Nanobody design against a DUF6966 domain-containing protein

The target is a DUF6966 domain-containing protein from Xanthomonadaceae.

Target sequence: MESMRELEEVLRRLVTLLSDPEAKQWRKRVEKYVGQIASGNVSGTSDFLAMYQGGMGSFLDLQGSSVDSHQELSSLRDRAYNLAREVVK

Starting nanobody, numbered sequentially along the chain: QVQLQESGGGLVQAGGSLRLSCAASGNIFGIFFMGWYRQAPGKERELVAGIFSGGSKLYADSVKGRFTISRDNAKNTVYLQMNSLKPEDTAVYYCAVEIGGYGGPYYYGEYWGQGTQVTVSS

Here is the predicted structure of the unmutated complex.
Amino acid sequence: MESMRELEEVLRRLVTLLSDPEAKQWRKRVEKYVGQIASGNVSGTSDFLAMYQGGMGSFLDLQGSSVDSHQELSSLRDRAYNLAREVVK
Amino acid sequence: QVQLQESGGGLVQAGGSLRLSCAASGNIFGIFFMGWYRQAPGKERELVAGIFSGGSKLYADSVKGRFTISRDNAKNTVYLQMNSLKPEDTAVYYCAVEIGGYGGPYYYGEYWGQGTQVTVSS
Repeated sequence: MESMRELEEVLRRLVTLLSDPEAKQWRKRVEKYVGQIASGNVSGTSDFLAMYQGGMGSFLDLQGSSVDSHQELSSLRDRAYNLAREVVK
Repeated sequence: QVQLQESGGGLVQAGGSLRLSCAASGNIFGIFFMGWYRQAPGKERELVAGIFSGGSKLYADSVKGRFTISRDNAKNTVYLQMNSLKPEDTAVYYCAVEIGGYGGPYYYGEYWGQGTQVTVSS
């Protein structure tokens, strides 16, 4: 319950960082997952976690343009990853 | 599993130089970012310098022109050359790496070194 609430908060903050046009496909996927989490539905978790596969053009290939923005992006991606894994256990 | 070995910290007079090293070993395939963070007492840890797998670099404004990050891909080692050190650079410096989900989403992780103290005396 608290992990679900924290996950929703983290995902909504992550959405705000994905505002650039090049991040639009990832923002849409995070928005879909946050809506599922907000309704208490964890069934989309494996689709969300699949975003963490690496490679050129991947979700992980997104970079902040400054140390502050990259540190925030990195922190939110990491926290979302760990919380998403928790809510399905 | 990734292990990070840091070295190069110490005590130095203002205006001096230090070179930090961080060697990554273990399952290092998929590292997409290597960076140096620092944390002074009572402050939040901040990213100071980083290098992406494609070679682009980031620096905090407070260290631009004084600090240089570089990477030896053959050794999977990142260096931070710190010149013109100031007392405000005093902090514990941490190496961190970000690894993508090579082979699947469950390999994603962020790994940290133990930290090395840098103290700059006036």

All structures and binding outcomes here are computed predictions, not assay results.

Trial 1 is F33Y/Y59M/Y106L. The binder's Phe33 (CDR1) rests on target His70, Tyr59 (CDR2) grazes target Val67, and Tyr106 (CDR3) lies against target Arg85 with a backbone hydrogen bond to Tyr81. The variant is flagged as probably far looser than the starting design. It has no reliable pose, and the replacements cannot be judged separately.

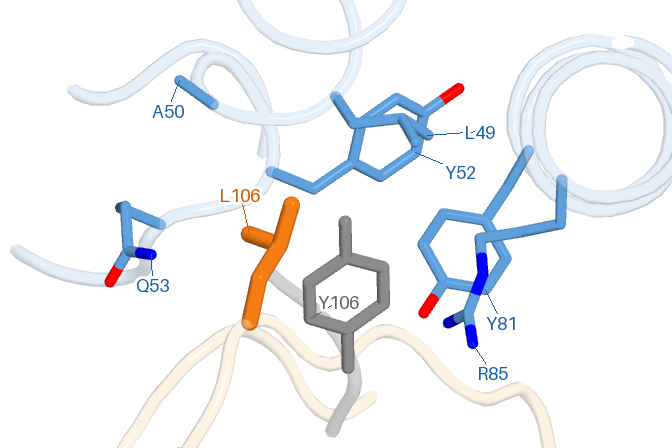
Y106L near target Tyr81 and Arg85, with the old side chain gray, the new one orange and target residues blue. In every panel, a dashed line is a polar contact in that particular model; only those that persist from model to model count as bonds in the text.

Trial 2, F52L, changes a CDR2 ring that sits against target Gln63 and His70. The model expects binding to fall. No dependable pose emerges, but leucine plausibly lacks the broad, flat face needed to cover both residues.

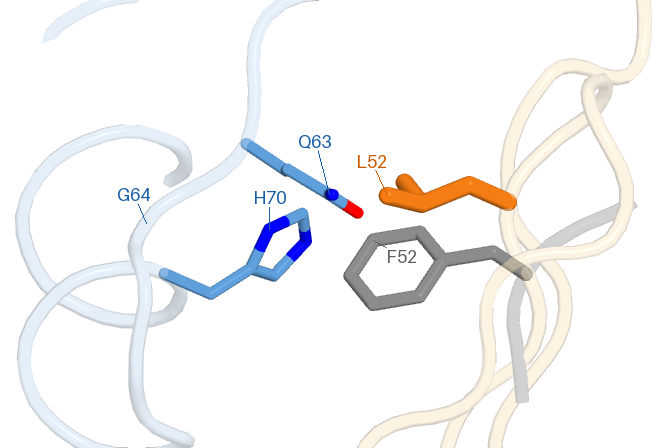
F52L with target Gln63, Gly64 and His70.

Trial 3, G101Y, replaces a CDR3 glycine whose backbone hydrogen-bonds to that of target Tyr52. The variant is predicted to bind much more strongly and becomes the running best. The backbone bond moves to target Gly54, binder Tyr102 settles on target Gly54 and Gly55, and binder Glu98 gains a hydrogen bond to target His70, while binder Pro105 loses its contacts. The benefit seems to come from rearranging the loop more than from the new ring's own contacts.

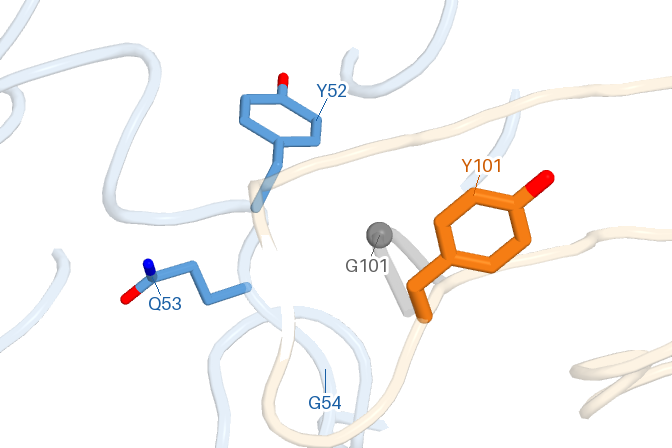
G101Y with target Tyr52, Gln53 and Gly54.

Trial 4, Y108P, alters a CDR3 tyrosine lying against target Tyr52, Leu60, Asp78 and Tyr81. It comes out as probably far looser than the running best. Proline still touches Asp78 and Tyr81 but no longer reaches Tyr52 or Leu60. A large ring is likely needed to span this patch, and proline may also distort the loop.

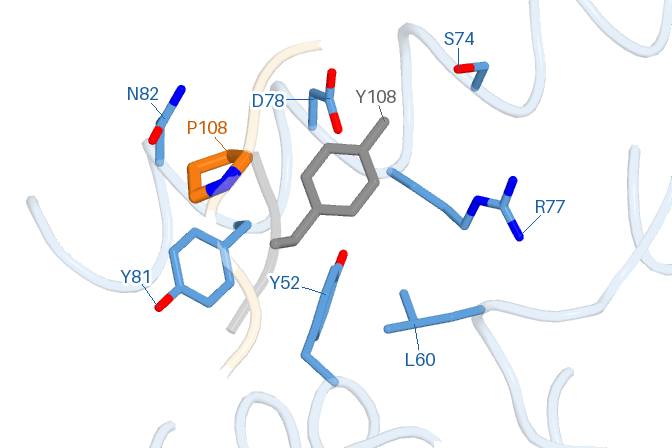
Y108P among target Tyr52, Leu60, Asp78 and Tyr81.

Trial 5 is F32S/F52Q/Y107R. The binder's Phe32 (CDR1) rests on target Leu60, Phe52 covers target Gln63 and His70, and Tyr107 (CDR3) brushes target Tyr52, Leu60 and Tyr81. Binding is expected to fall sharply. Ser32 hardly reaches Leu60, Gln52 hydrogen-bonds to Gln63 but leaves His70, and Arg107 only skims Tyr81. Lost aromatic surface is a plausible cause, though no single replacement can be blamed.

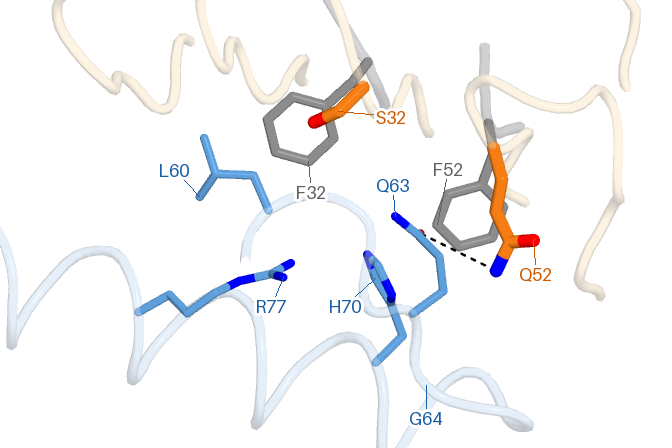
F52Q and F32S with target Leu60, Gln63 and His70.

Trial 6, F32Y/S53A, changes the binder's ring on target Leu60 and a CDR2 serine with no stable contact. The variant is predicted to bind more strongly and becomes the running best. Tyr32 keeps Leu60, adds contact with target Asp61 and hydrogen-bonds to the backbone of target Gly55. Binder Tyr107 gains a backbone bond to target Tyr52, while Tyr101 loses its own to target Gly54. Ala53 makes no steady contact, so the added hydroxyl is the likelier cause, although it is not tested alone.

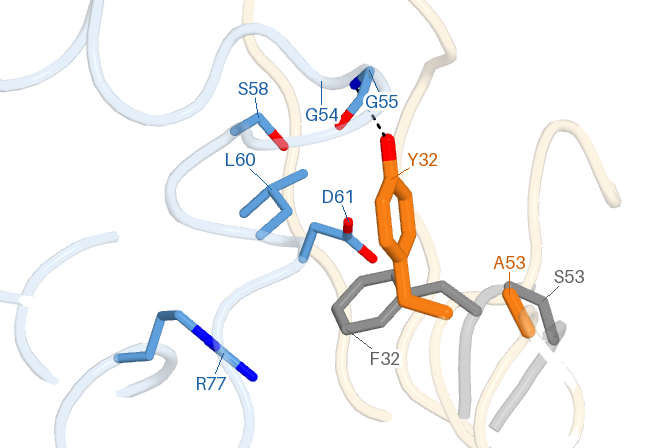
F32Y and S53A with target Gly55, Leu60 and Asp61.

Trial 7, Y107R, replaces the CDR3 residue now bonded backbone to backbone with target Tyr52. The prediction flags it as far looser than the running best, with no reliable pose. Arginine could make the same backbone bond, so the contacts do not explain the loss; the ring may support the loop's shape.

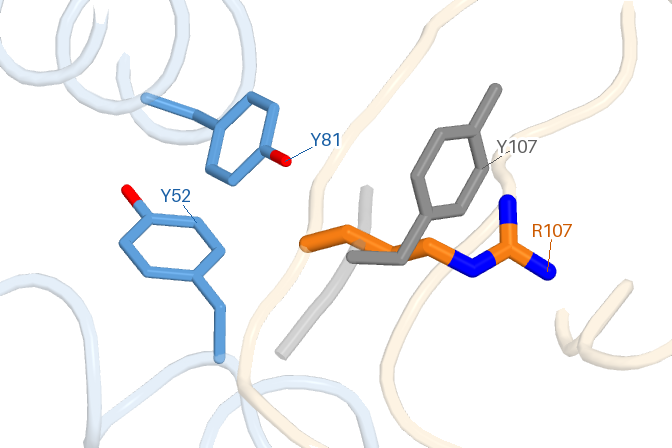
Y107R laid onto the earlier design's pose, with target Tyr52 and Tyr81.

Trial 8, F33L/Y107I, changes the binder's ring on target His70 and again the backbone partner of target Tyr52. The model expects a large drop in binding. Without a trustworthy pose, the loss cannot be traced to either missing ring.

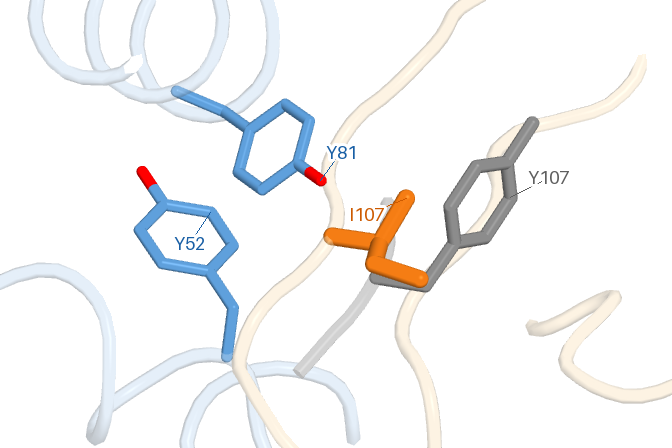
Y107I laid onto the earlier design's pose, with target Tyr52 and Tyr81.

Trial 9, E98Y/Y107F/Y108W, lies entirely in CDR3. Glu98 hydrogen-bonds to target His70 and Ser74 and forms a salt bridge with Arg77. Tyr107 holds the backbone of target Tyr52, and Tyr108 spans target Tyr52, Leu60, Arg77, Asp78 and Tyr81. The variant is predicted to bind far less strongly and has no dependable pose. Removing the charge partner of Arg77 or crowding the patch with tryptophan could each contribute.

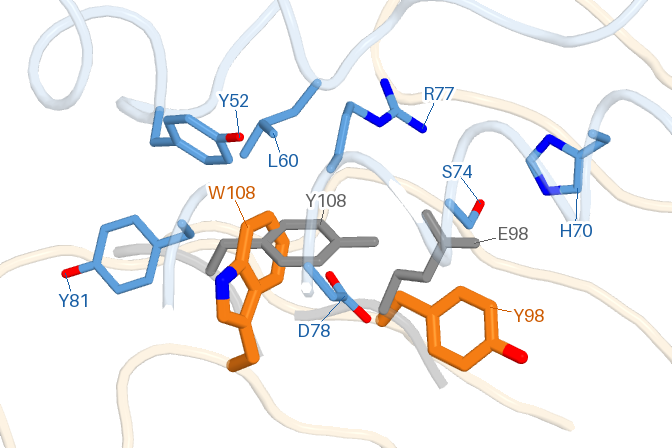
Y108W and E98Y with target Tyr52, His70, Arg77 and Tyr81.

Trial 10, F52Y/Y107G, alters the binder's ring on target Gln63 and His70 along with the backbone partner of target Tyr52. It is flagged as probably far looser than the running best. The binder's new Tyr52 keeps its packing and hydrogen-bonds to target His70 and the Gly64 backbone. However, Gly107 loses the backbone bond, the pose shifts, and binder Tyr32 lets go of target Gly55 and Asp61. Since Y107R alone is also costly, a more flexible CDR3 is the likelier cause, leaving F52Y unresolved.

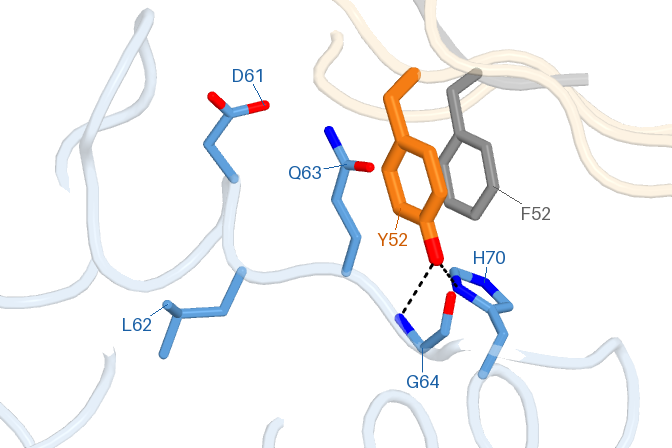
F52Y with target Gln63, Gly64 and His70.

Trial 11 is G54R/Y59L/E110I. In the binder's CDR2, Gly54 has no stable contact and Tyr59 grazes target Val67. In CDR3, Glu110 hydrogen-bonds to target Ser74 and lies against the like-charged Asp78. The model expects binding to rise, and this becomes the running best. Arg54 forms a salt bridge with target Asp61 and bonds to its backbone, while Leu59 remains marginal. Ile110 rests on Ser74 and Asp78, and binder Tyr108 gains a hydrogen bond to target Arg77. Both charge changes suit this acidic pair of target residues, so either could account for the gain.

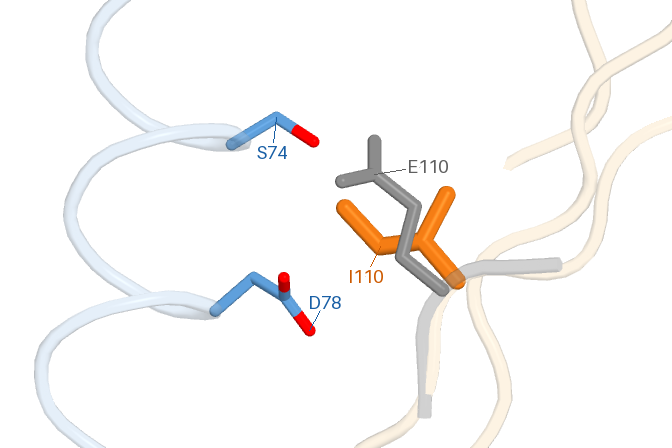
E110I with target Ser74 and Asp78.

Trial 12, R54N, replaces the binder arginine paired with target Asp61. The variant is predicted to bind about as strongly as the running best, which is kept. Asn54 leaves Asp61 and hydrogen-bonds to target Gln63, a bond that binder Ser56 gives up. The salt bridge therefore looks dispensable, which points tentatively to E110I as the source of the previous gain.

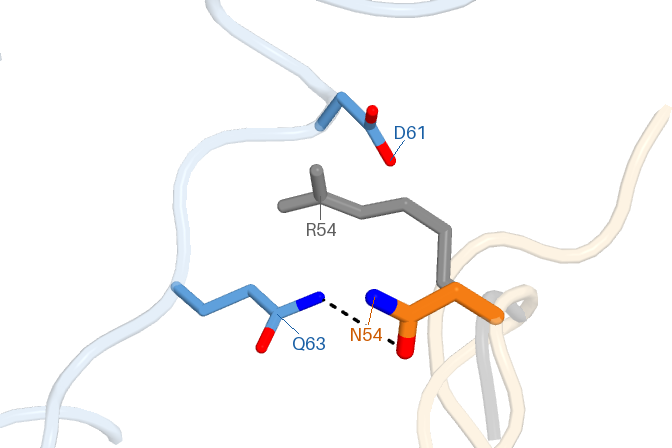
R54N with target Asp61 and Gln63.

Trial 13 is Y32L/L58N. The binder's Tyr32 engages target Gly55, Leu60 and Asp61, and Leu58 (CDR2) lies across target Ser66, Val67 and His70. The pair comes out as probably far looser than the running best. Leu32 retains only Leu60. Asn58 bonds to the backbone of target Gly64 and Ser66 but abandons Val67 and His70, and CDR3 loses backbone bonds to target Tyr52 and Gly54. The new polar contacts apparently cannot offset these combined losses.

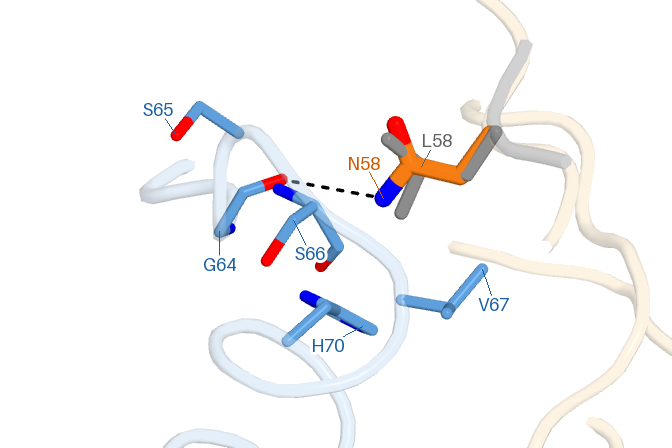
L58N with target Gly64, Ser66, Val67 and His70.

Trial 14 is Y32R/F52L/Y101A. The binder's Tyr32 holds target Gly55, Leu60 and Asp61, Phe52 covers target Gln63 and His70, and Tyr101 now only brushes target Gly54, Gly55 and Leu60. Binding is expected to fall. Arg32 keeps Leu60 and forms a salt bridge with Asp61, but loses the Gly55 bond. Leu52 misses His70, and Ala101 touches target Gln53. F52L is unfavorable alone and may explain much of this result.

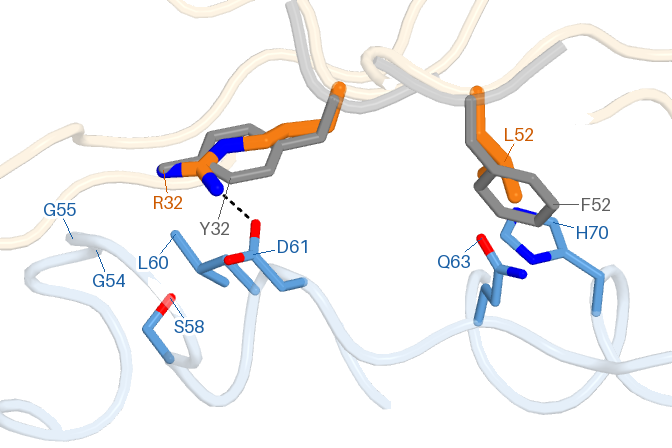
Y32R and F52L with target Leu60, Asp61, Gln63 and His70.

Trial 15, Y32K, changes only the CDR1 tyrosine that engages target Gly55, Leu60 and Asp61. The variant is predicted to bind less strongly than the running best. Lysine keeps the Gly55 bond and forms a salt bridge with Asp61, but leaves Leu60, while binder Arg54 loses its packing and backbone bond at Asp61. The ring's packing seems worth more than another positive charge competing for the same acid.

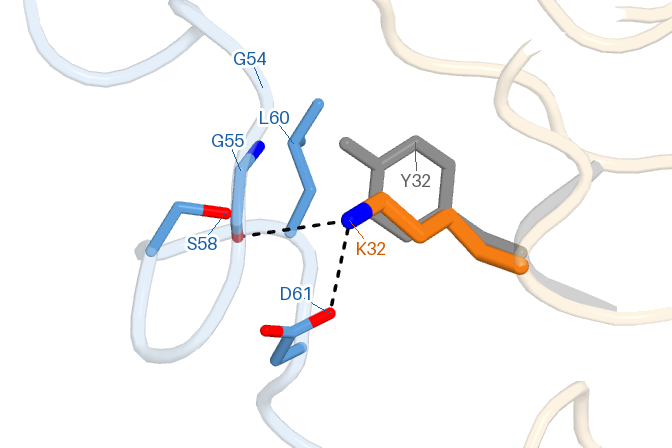
Y32K with target Gly55, Leu60 and Asp61.

Trial 16 is G103P/Y108D, both in CDR3. Gly103 bonds backbone to backbone with target Gly54, and Tyr108 fills the patch between target Tyr52 and Tyr81. The variant is flagged as probably far looser than the running best. Neither new residue holds a stable contact. Proline has no backbone NH to donate, and aspartate swaps a broad ring for a negative charge near target Asp78, so both may contribute.

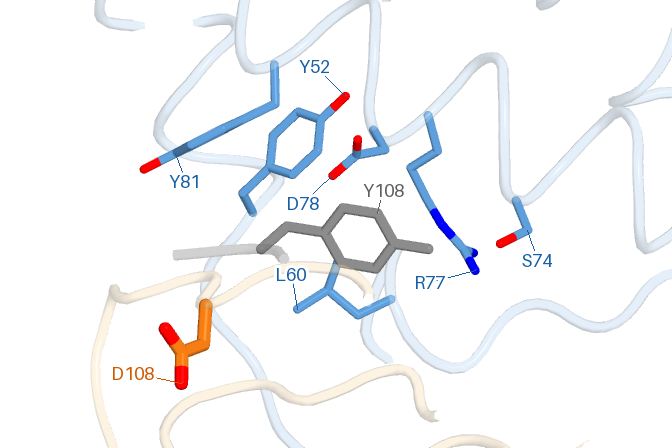
Y108D with target Tyr52, Leu60, Arg77, Asp78 and Tyr81.

The best design overall is that of trial 11, carrying F32Y/S53A/G54R/Y59L/G101Y/E110I. It has a confidently modelled interface and is predicted to bind far more strongly than the starting design.

Final sequence: QVQLQESGGGLVQAGGSLRLSCAASGNIFGIYFMGWYRQAPGKERELVAGIFARGSKLLADSVKGRFTISRDNAKNTVYLQMNSLKPEDTAVYYCAVEIGYYGGPYYYGIYWGQGTQVTVSS

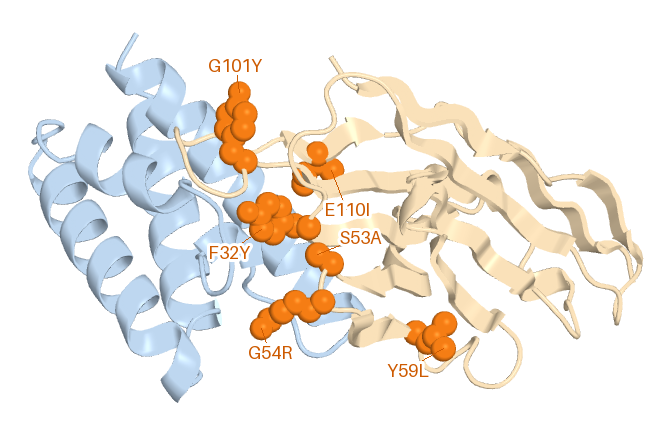
The final complex, with the target pale blue, the binder pale orange and side chains that differ from the start as orange spheres.

Against this target, the predictions favor aromatic side chains at several binder positions. Tyr108 spans target Tyr52, Leu60, Arg77, Asp78 and Tyr81, Tyr32 combines packing on Leu60 with a bond to Gly55, and Phe52 covers Gln63 and His70. They also favor tyrosine at binder positions 101 and 107, probably because these shape CDR3 for backbone pairing with the target loop around Tyr52 and Gly54.

Binder Phe33, Leu58, Glu98, Gly103 and Tyr106 make supporting contacts and are best retained, though each is changed only alongside other replacements. Framework Tyr37, Arg45, Leu47 and Ala60 cover the region around target Val67 and Gln71 and remain untested. An uncharged residue appears to suit binder position 110, beside target Asp78, while position 54 accepts arginine or asparagine. The predictions argue against giving up the rings at binder positions 32, 52, 107 and 108, even where the replacement offers a new hydrogen bond or salt bridge.